Nanobody substitutions against fungal ribosomal protein L38e

The target is fungal ribosomal protein L38e: MPREINDIKTFLEISRRKDASSARIKKNKATGQTKFKVRCQRYLYTLAVKDNDKAEKLKQSLPPSLTISETPKKNAKGKRVAKSS

The starting nanobody, numbered sequentially along its chain, is: QVQLQESGGGLVQAGGSLRLSCAASGSTIENFLMGWYRQAPGKQRELVAVIKGGSANYADSVKGRFTISRDNAKNTVYLQMDSLRPEDTAVYYCNALSLFNLNDDYWGQGTQVTVSS

Structure prediction before any mutation:
């Protein structure tokens, strides 16, 4: 069940909880909105930002122990890969 | 209503150092996720460093060379830039993003850093 969070402090605290298992980052290219979703046992907590600068700042603030996937984005592993588009 | 004032930019030779300051007024920096961005001509603005509490993270391009820090008593955030390279040439912006409201963010005017070879 999605649960929208508008408060960065609360979202970061949730992301550090022991029942937080993964995070997904999805950018909607048409609107420029980036959604951060943290999966916990009971809820899927969601925080949305419209600004690439905010999205990058928030991404860099997530705990390193959290498994993070991004869509639609570059290589999933972050390895160096030449891409034609 | 928060105001940010950057200072410390200028011209420096490659290999040199600069220290940028971002003095905040209107609210304590403890209420914000503080960071530095930069934008070179013709390029997208990019995050350089972010600090919350005592934890800092950096863009890969500046790790090991730049250090973000804060002084809560002076309500000021710093960016120490060492081993500067010509590609670090950009306008550097201080940004404060409210920890309590995603829609409250504030930008400084920017300070020019130019690194000559």
């Amino acid at each position: 069940m999605p649960r929208e969070i508008n408060d960065i402090k609360t979202f970061l605290e949730i992301s550090r909880r022991k029942d937080a298992s993964s995070a997904r980052i999805k950018k909607n290219k048409a609107t420029g909105q980036t959604k951060f979703k943290v999966r916990c046992q009971r809820y899927l907590y969601t925080l949305a930002v419209k600004d690439n600068d905010k999205a990058e700042k928030l991404k860099q603030s997530l705990p390193p122990s959290l498994t993070i996937s991004e869509t639609p984005k570059k290589n999933a592993k972050g390895k160096r890969v030449a891409k034609s588009s | 209503q928060v105001q940010l004032q950057e200072s410390g930019g200028g011209l420096v030779q490659a290999g040199g150092s600069l220290r940028l300051s971002c003095a905040a007024s209107g609210s304590t920096i403890e209420n914000f996720l503080m960071g530095w961005y930069r934008q070179a001509p013709g390029k997208q603005r990019e995050l350089v460093a972010v600090i919350k509490g005592g934890s800092a993270n950096y863009a890969d391009s500046v790790k090991g060379r730049f250090t973000i820090s804060r002084d809560n008593a002076k309500n000021t955030v710093y960016l120490q830039m060492d081993s500067l390279r010509p590609e670090d040439t950009a306008v550097y912006y201080c940004n404060a993003l409210s920890l309590f409201n995603l829609n409250d963010d504030y930008w400084g005017q920017g300070t020019q850093v130019t690194v000559s070879s």

All structures and binding outcomes here are computed predictions, and none has been checked by experiment.

Next to the starting design, which is the first reference, the A96E mutant is predicted to bind far worse. The binder's Ala96, in CDR3, only grazes target Lys57, and with glutamate there is no reliable pose. The larger side chain may lack room, despite the opposite charge nearby.

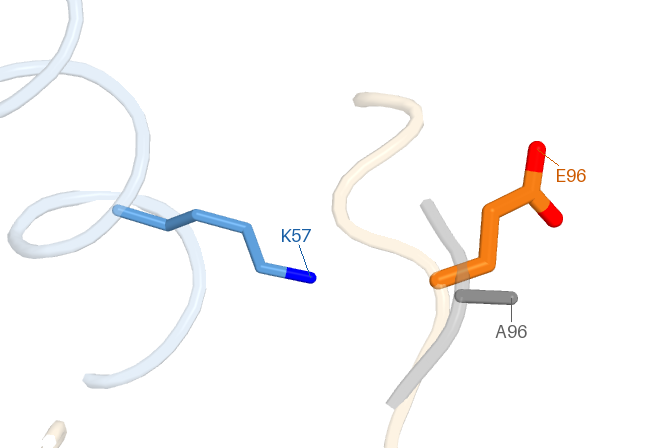
A96E is overlaid on the reference pose near target Lys57, with the old side chain gray, the new one orange and target residues blue. Here and below, any dashes link polar atoms that lie close in one sampled model; the discussion ignores those that don't recur across predictions.

For N31L+L102I, the predicted verdict is an equivalent binder, and the reference stays. Position 31 in CDR1 makes no steady contact either way. In CDR3, Ile102 loses leucine's packing on target Asn6 but still covers Ile8, Leu47 and Val49, so this hydrophobic patch on the target seems to accept either isomer.

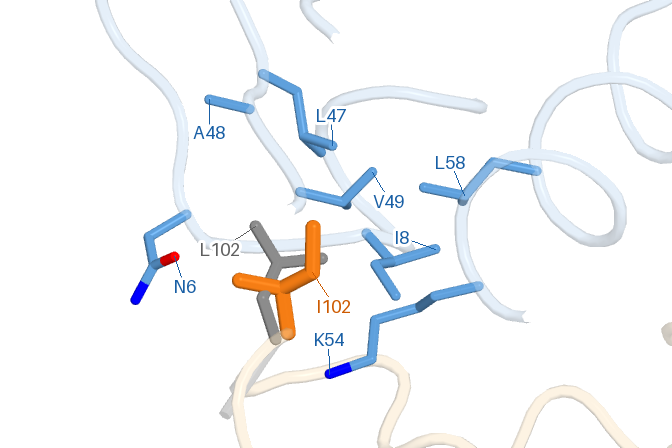
L102I is shown with target Asn6, Ile8, Leu47, Val49 and Lys54.

Predicted binding by L97Y trails far behind that of the reference. The binder's Leu97, in CDR3, lies against target Ile8, Lys54 and Lys57, whereas the mutant cannot be placed with confidence. A space that suits leucine is probably too tight for a rigid phenol ring.

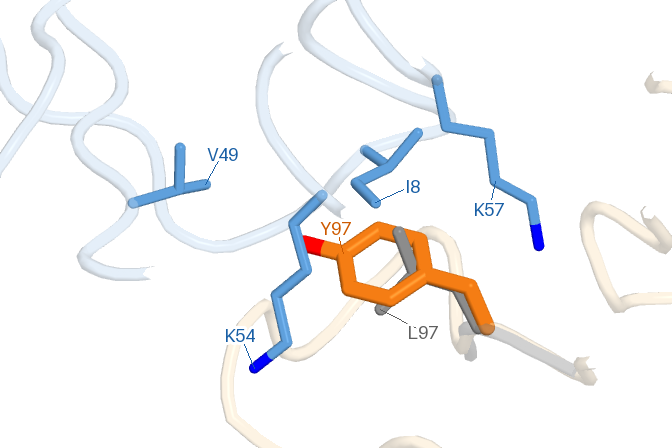
L97Y is overlaid on the reference pose among target Ile8, Val49, Lys54 and Lys57.

Compared with the reference, G35T+S98D is expected to bind far worse. Gly35 in CDR1 and Ser98 in CDR3 only brush target Lys57 and Ile8, respectively, yet the mutant has no dependable pose. Added bulk at 35 or a charge beside the target's isoleucine could be responsible.

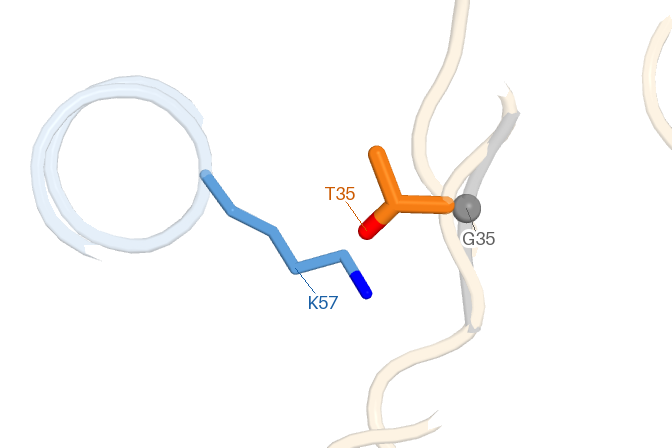
G35T is overlaid on the reference pose beside target Lys57.

N101Q is rated an equivalent binder in the predictions and is not carried forward. Asn101 in CDR3 scarcely reaches target Asn6, and glutamine holds no steady contact, which suggests that neither amide contributes much.

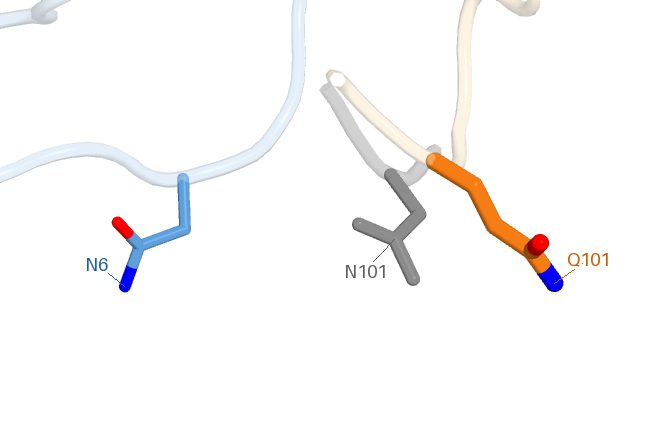
N101Q is shown near target Asn6.

Modelled binding by L99Y resembles that of the reference, which is retained. Both CDR3 residues form backbone hydrogen bonds with target Ile8 and Lys9 and rest against Ile8, and tyrosine adds packing on Lys9. The backbone pairing may matter more here than the choice between these side chains.

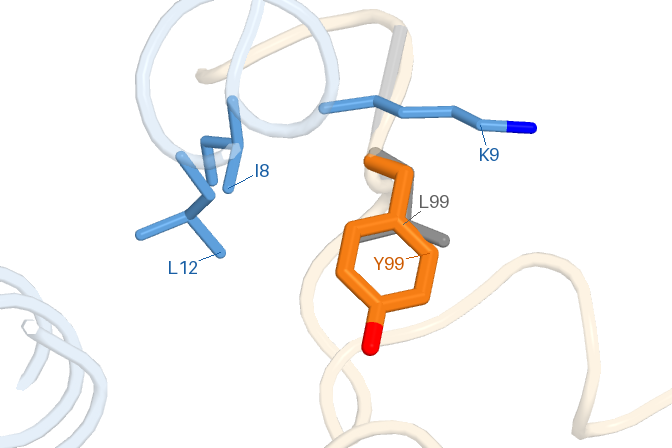
L99Y is shown with target Ile8, Lys9 and Leu12.

Next to the reference, N57H+L102A is predicted to bind far worse, with no trustworthy pose. Asn57 in CDR2 hydrogen bonds to the backbone of target Gln60, while the binder's Leu102 covers the hydrophobic patch. Alanine would leave much of that patch bare, but its effect cannot be separated from the histidine's.

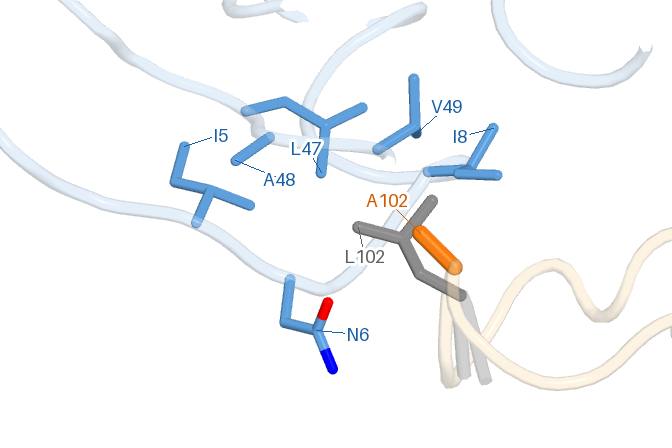
L102A is shown with target Asn6, Ile8, Leu47 and Val49.

The computed verdict on L33F is an impaired binder. Phe33 in CDR1 keeps leucine's contacts with target Lys57 and Ser61 and also reaches target Leu58, but the binder's Leu97 loses its packing on Lys57. The ring may gain its extra contact at the expense of the neighbouring fit.

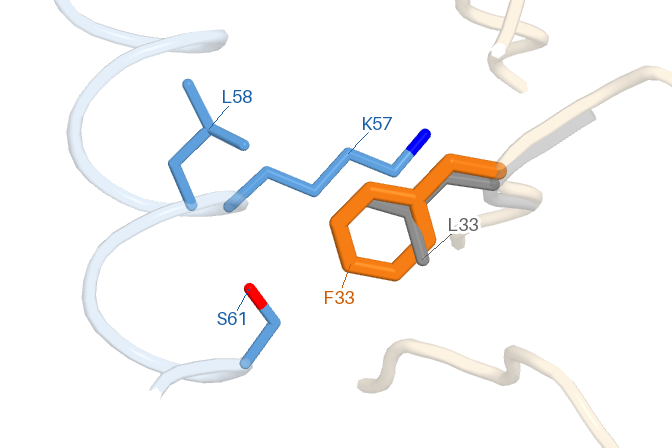
L33F is shown against target Lys57, Leu58 and Ser61.

Predicted binding by L99Y+F100I falls far short of the reference. Phe100 in CDR3 normally rests on target Lys9, and the mutant finds no convincing pose. Since L99Y alone is tolerated, the likely cause is F100I, by itself or in combination. A branched side chain may be a poor replacement for a flat ring along the lysine.

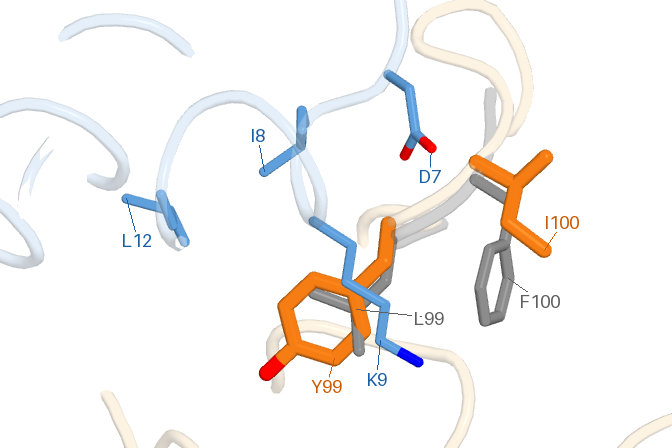
L99Y+F100I is shown with target Asp7, Ile8, Lys9 and Leu12.

Against the reference, L102R is predicted to bind better, and it becomes the new reference. Like leucine, the binder's Arg102 lies on target Ile8, Leu47 and Val49. It gives up contacts with target Asn6 and Lys54 but adds a salt bridge to target Glu4 and hydrogen bonds to the backbone of target Ile5 and Ala48. Arginine plausibly suits the site because its aliphatic stem covers the patch while its charged tip reaches the polar rim.

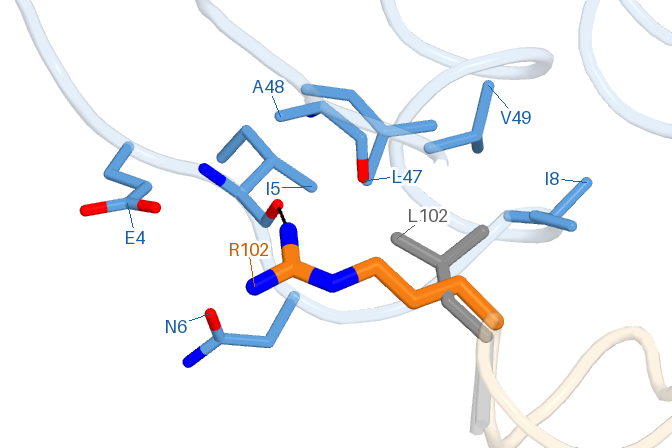
L102R is shown with target Glu4, Ile5, Ile8, Leu47, Ala48 and Val49.

N57Y comes out as an impaired binder in the predictions. Tyrosine at this CDR2 position still leans on target Gln60 but loses asparagine's hydrogen bond to its backbone, and the binder's Val50 loses contact with Gln60 as well. The short amide appears to supply a bond that the ring cannot.

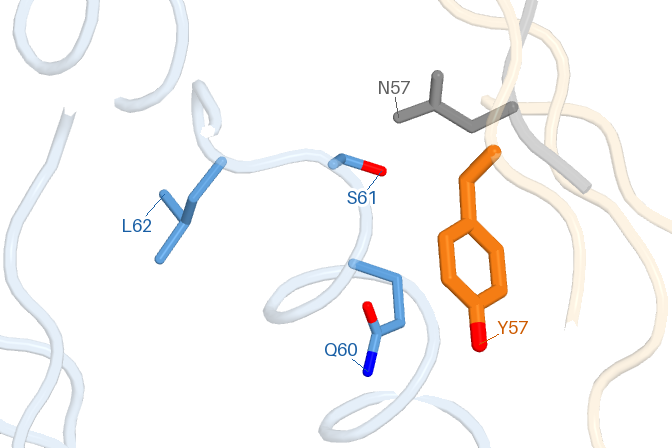
N57Y is shown beside target Gln60, Ser61 and Leu62.

Computed binding by M34W+K52E trails that of the reference. In CDR2, Glu52 turns lysine's like-charge approach to target Arg16 into a salt bridge, keeping contact with target Leu12 but not Ser61. Position 34 in CDR1 hardly meets target Lys57 either way, yet the binder's Leu97 comes off that lysine. Tryptophan's bulk may disturb the nanobody, but neither substitution is tested alone.

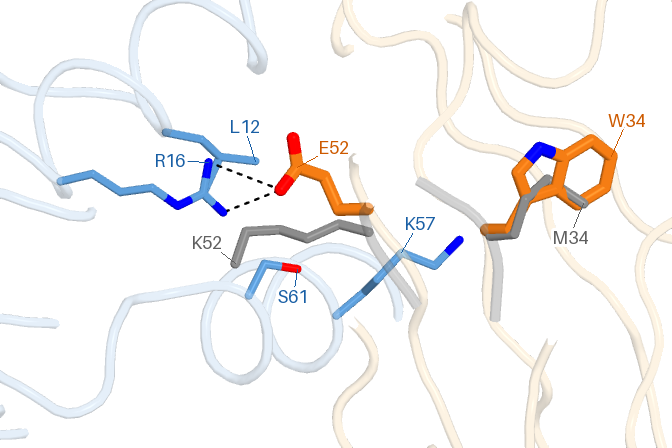
M34W+K52E is shown with target Leu12, Arg16, Lys57 and Ser61.

Next to the reference, F100E is expected to bind far worse. The ring that lies on target Lys9 gives way to a glutamate that merely skims target Asp7, and the pose shifts. The binder's Asn103 picks up contacts with target Ile8 and Lys54, but its Leu99 loses a backbone bond to Ile8 and its Arg102 no longer packs there. Phe100 seems to help hold CDR3 in register.

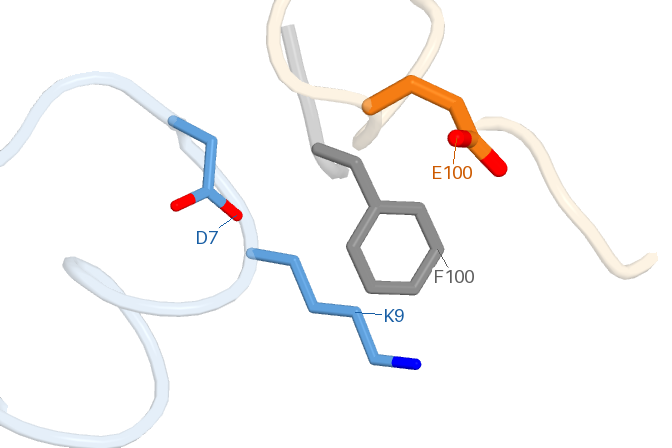
F100E is shown with target Asp7 and Lys9.

For G35S, the predicted verdict is an impaired binder. Where glycine makes only glancing contact, serine packs against target Lys57 and hydrogen bonds to it. However, the binder's Tyr37 loses its packing on that lysine and its Leu33 leaves target Ser61, so even a small side chain may crowd this spot.

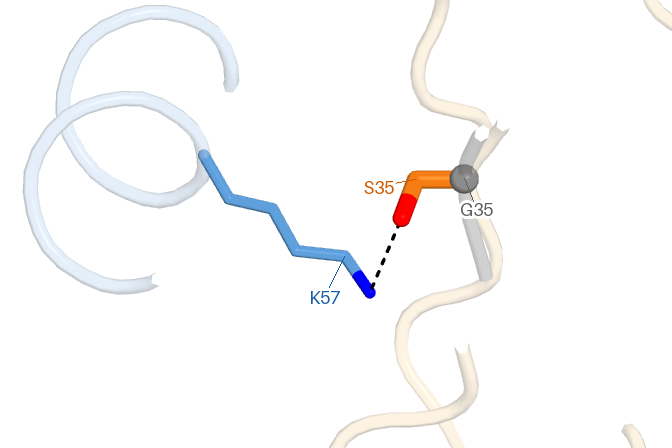
G35S is shown beside target Lys57.

Modelled binding by D105A lags far behind the reference. Asp105 in CDR3 lies against target Lys54 and forms a salt bridge with it, and the alanine mutant yields no reliable pose. That pairing apparently outweighs any repulsion from nearby target Asp51.

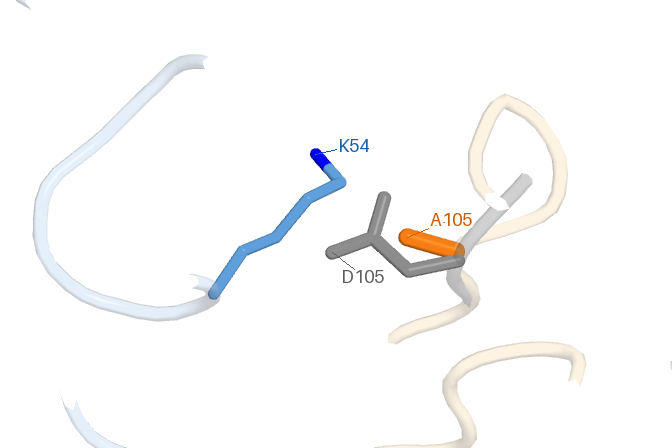
D105A is overlaid on the reference pose beside target Lys54.

Compared with the reference, F32Y+S55R is predicted to bind better, and both substitutions are carried forward. Position 32 in CDR1 has no steady target contact before or after. In CDR2, Arg55 reaches the target where serine does not, settling against target Arg16 despite their like charges. Arginines can stack, which might help, but the contacts do not establish which substitution brings the gain.

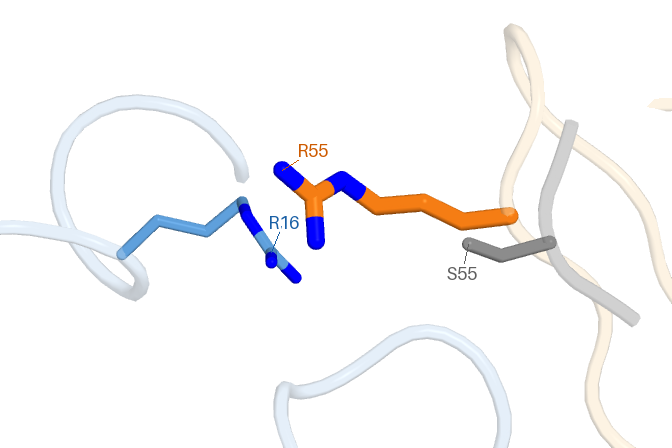
S55R is shown with target Arg16.

K52V is rated an improved binder in the predictions and becomes the reference. In CDR2, Val52 rests on target Ser61, whereas lysine lies on target Leu12. The binder's Arg55 also trades its packing on target Arg16 for a hydrogen bond to the backbone of Ser61. A compact, neutral side chain may ease the crowding of positive charge and let Arg55 settle.

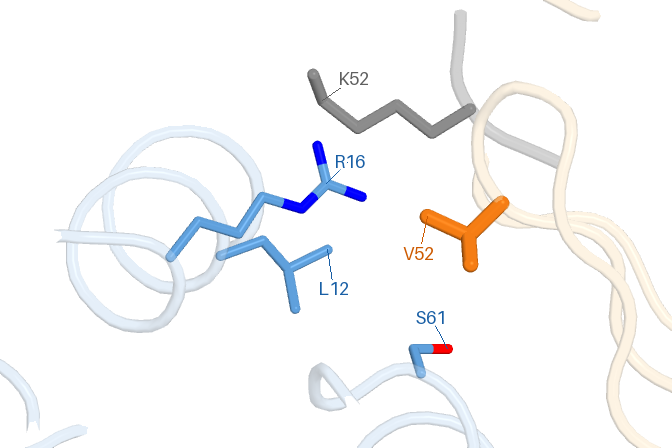
K52V is shown with target Leu12, Arg16 and Ser61.

Predicted binding by F100Y+R102I trails that of the reference. In CDR3, Tyr100 keeps the ring contact with target Lys9. Ile102 covers the hydrophobic patch but lacks arginine's salt bridge to target Glu4 and its hydrogen bond to target Ile5. That loss fits the earlier results at 102, although a cost from the tyrosine cannot be excluded.

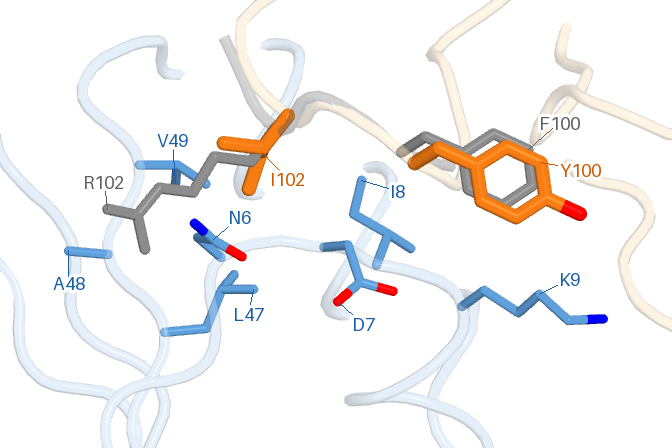
F100Y+R102I is shown with target Asn6, Ile8, Lys9, Leu47 and Val49.

Next to the reference, G35E is expected to bind far worse. Glycine sits just within reach of target Lys57, and glutamate, though complementary in charge, leaves no credible pose. Together with the serine and threonine mutants, this points to a lack of space.

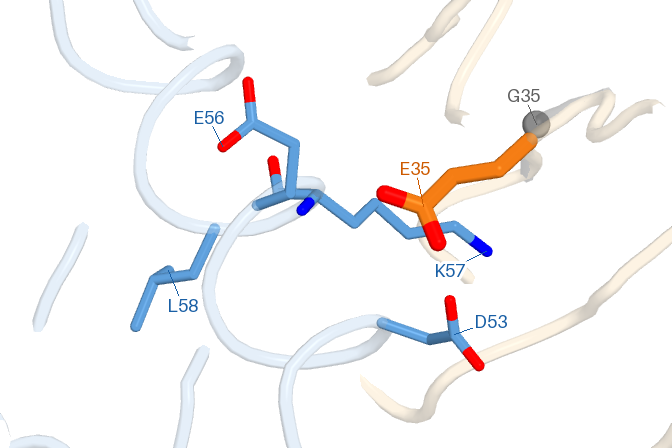
G35E is overlaid on the reference pose among target Asp53, Glu56, Lys57 and Leu58.

The best design overall carries F32Y+K52V+S55R+L102R and is predicted to bind far better than the start, with a confidently modelled interface. Its sequence is: QVQLQESGGGLVQAGGSLRLSCAASGSTIENYLMGWYRQAPGKQRELVAVIVGGRANYADSVKGRFTISRDNAKNTVYLQMDSLRPEDTAVYYCNALSLFNRNDDYWGQGTQVTVSS

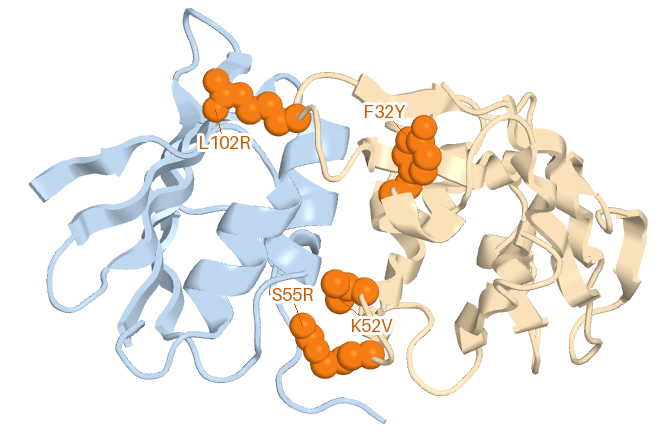
The final complex is shown with the target pale blue, the binder pale orange and the side chains of F32Y+K52V+S55R+L102R as orange spheres.

The predictions favor a close fit around the target helix running from Asp53 to Ser61. The binder's Leu33, Tyr37, Val50, Asn95 and Leu97 surround target Lys57, with Gly35 and Ala96 best left small. On the framework, Arg45 and Trp107 meet target Asp53, and the binder's Leu47 lies on target Glu56 and Gln60, though no framework substitution is tested.

In CDR3, they favor backbone pairing from position 99 to target Ile8 and Lys9, an aromatic ring at 100, and an acid at 105 for target Lys54. Position 102 does best with arginine, which spans the hydrophobic patch and reaches target Glu4. In CDR2, the preferred set is a small nonpolar Val52, a hydrogen-bonding Asn57 and a long Arg55, the last tested only alongside Tyr32.

The changes to avoid, on these predictions, are extra bulk at binder positions 33, 35, 96 and 97, acids forced in beside target Lys57, and removal of the ring at 100 or the charge at 105. A new hydrogen bond or salt bridge is no assurance of better predicted binding when the packing around target Lys57 suffers.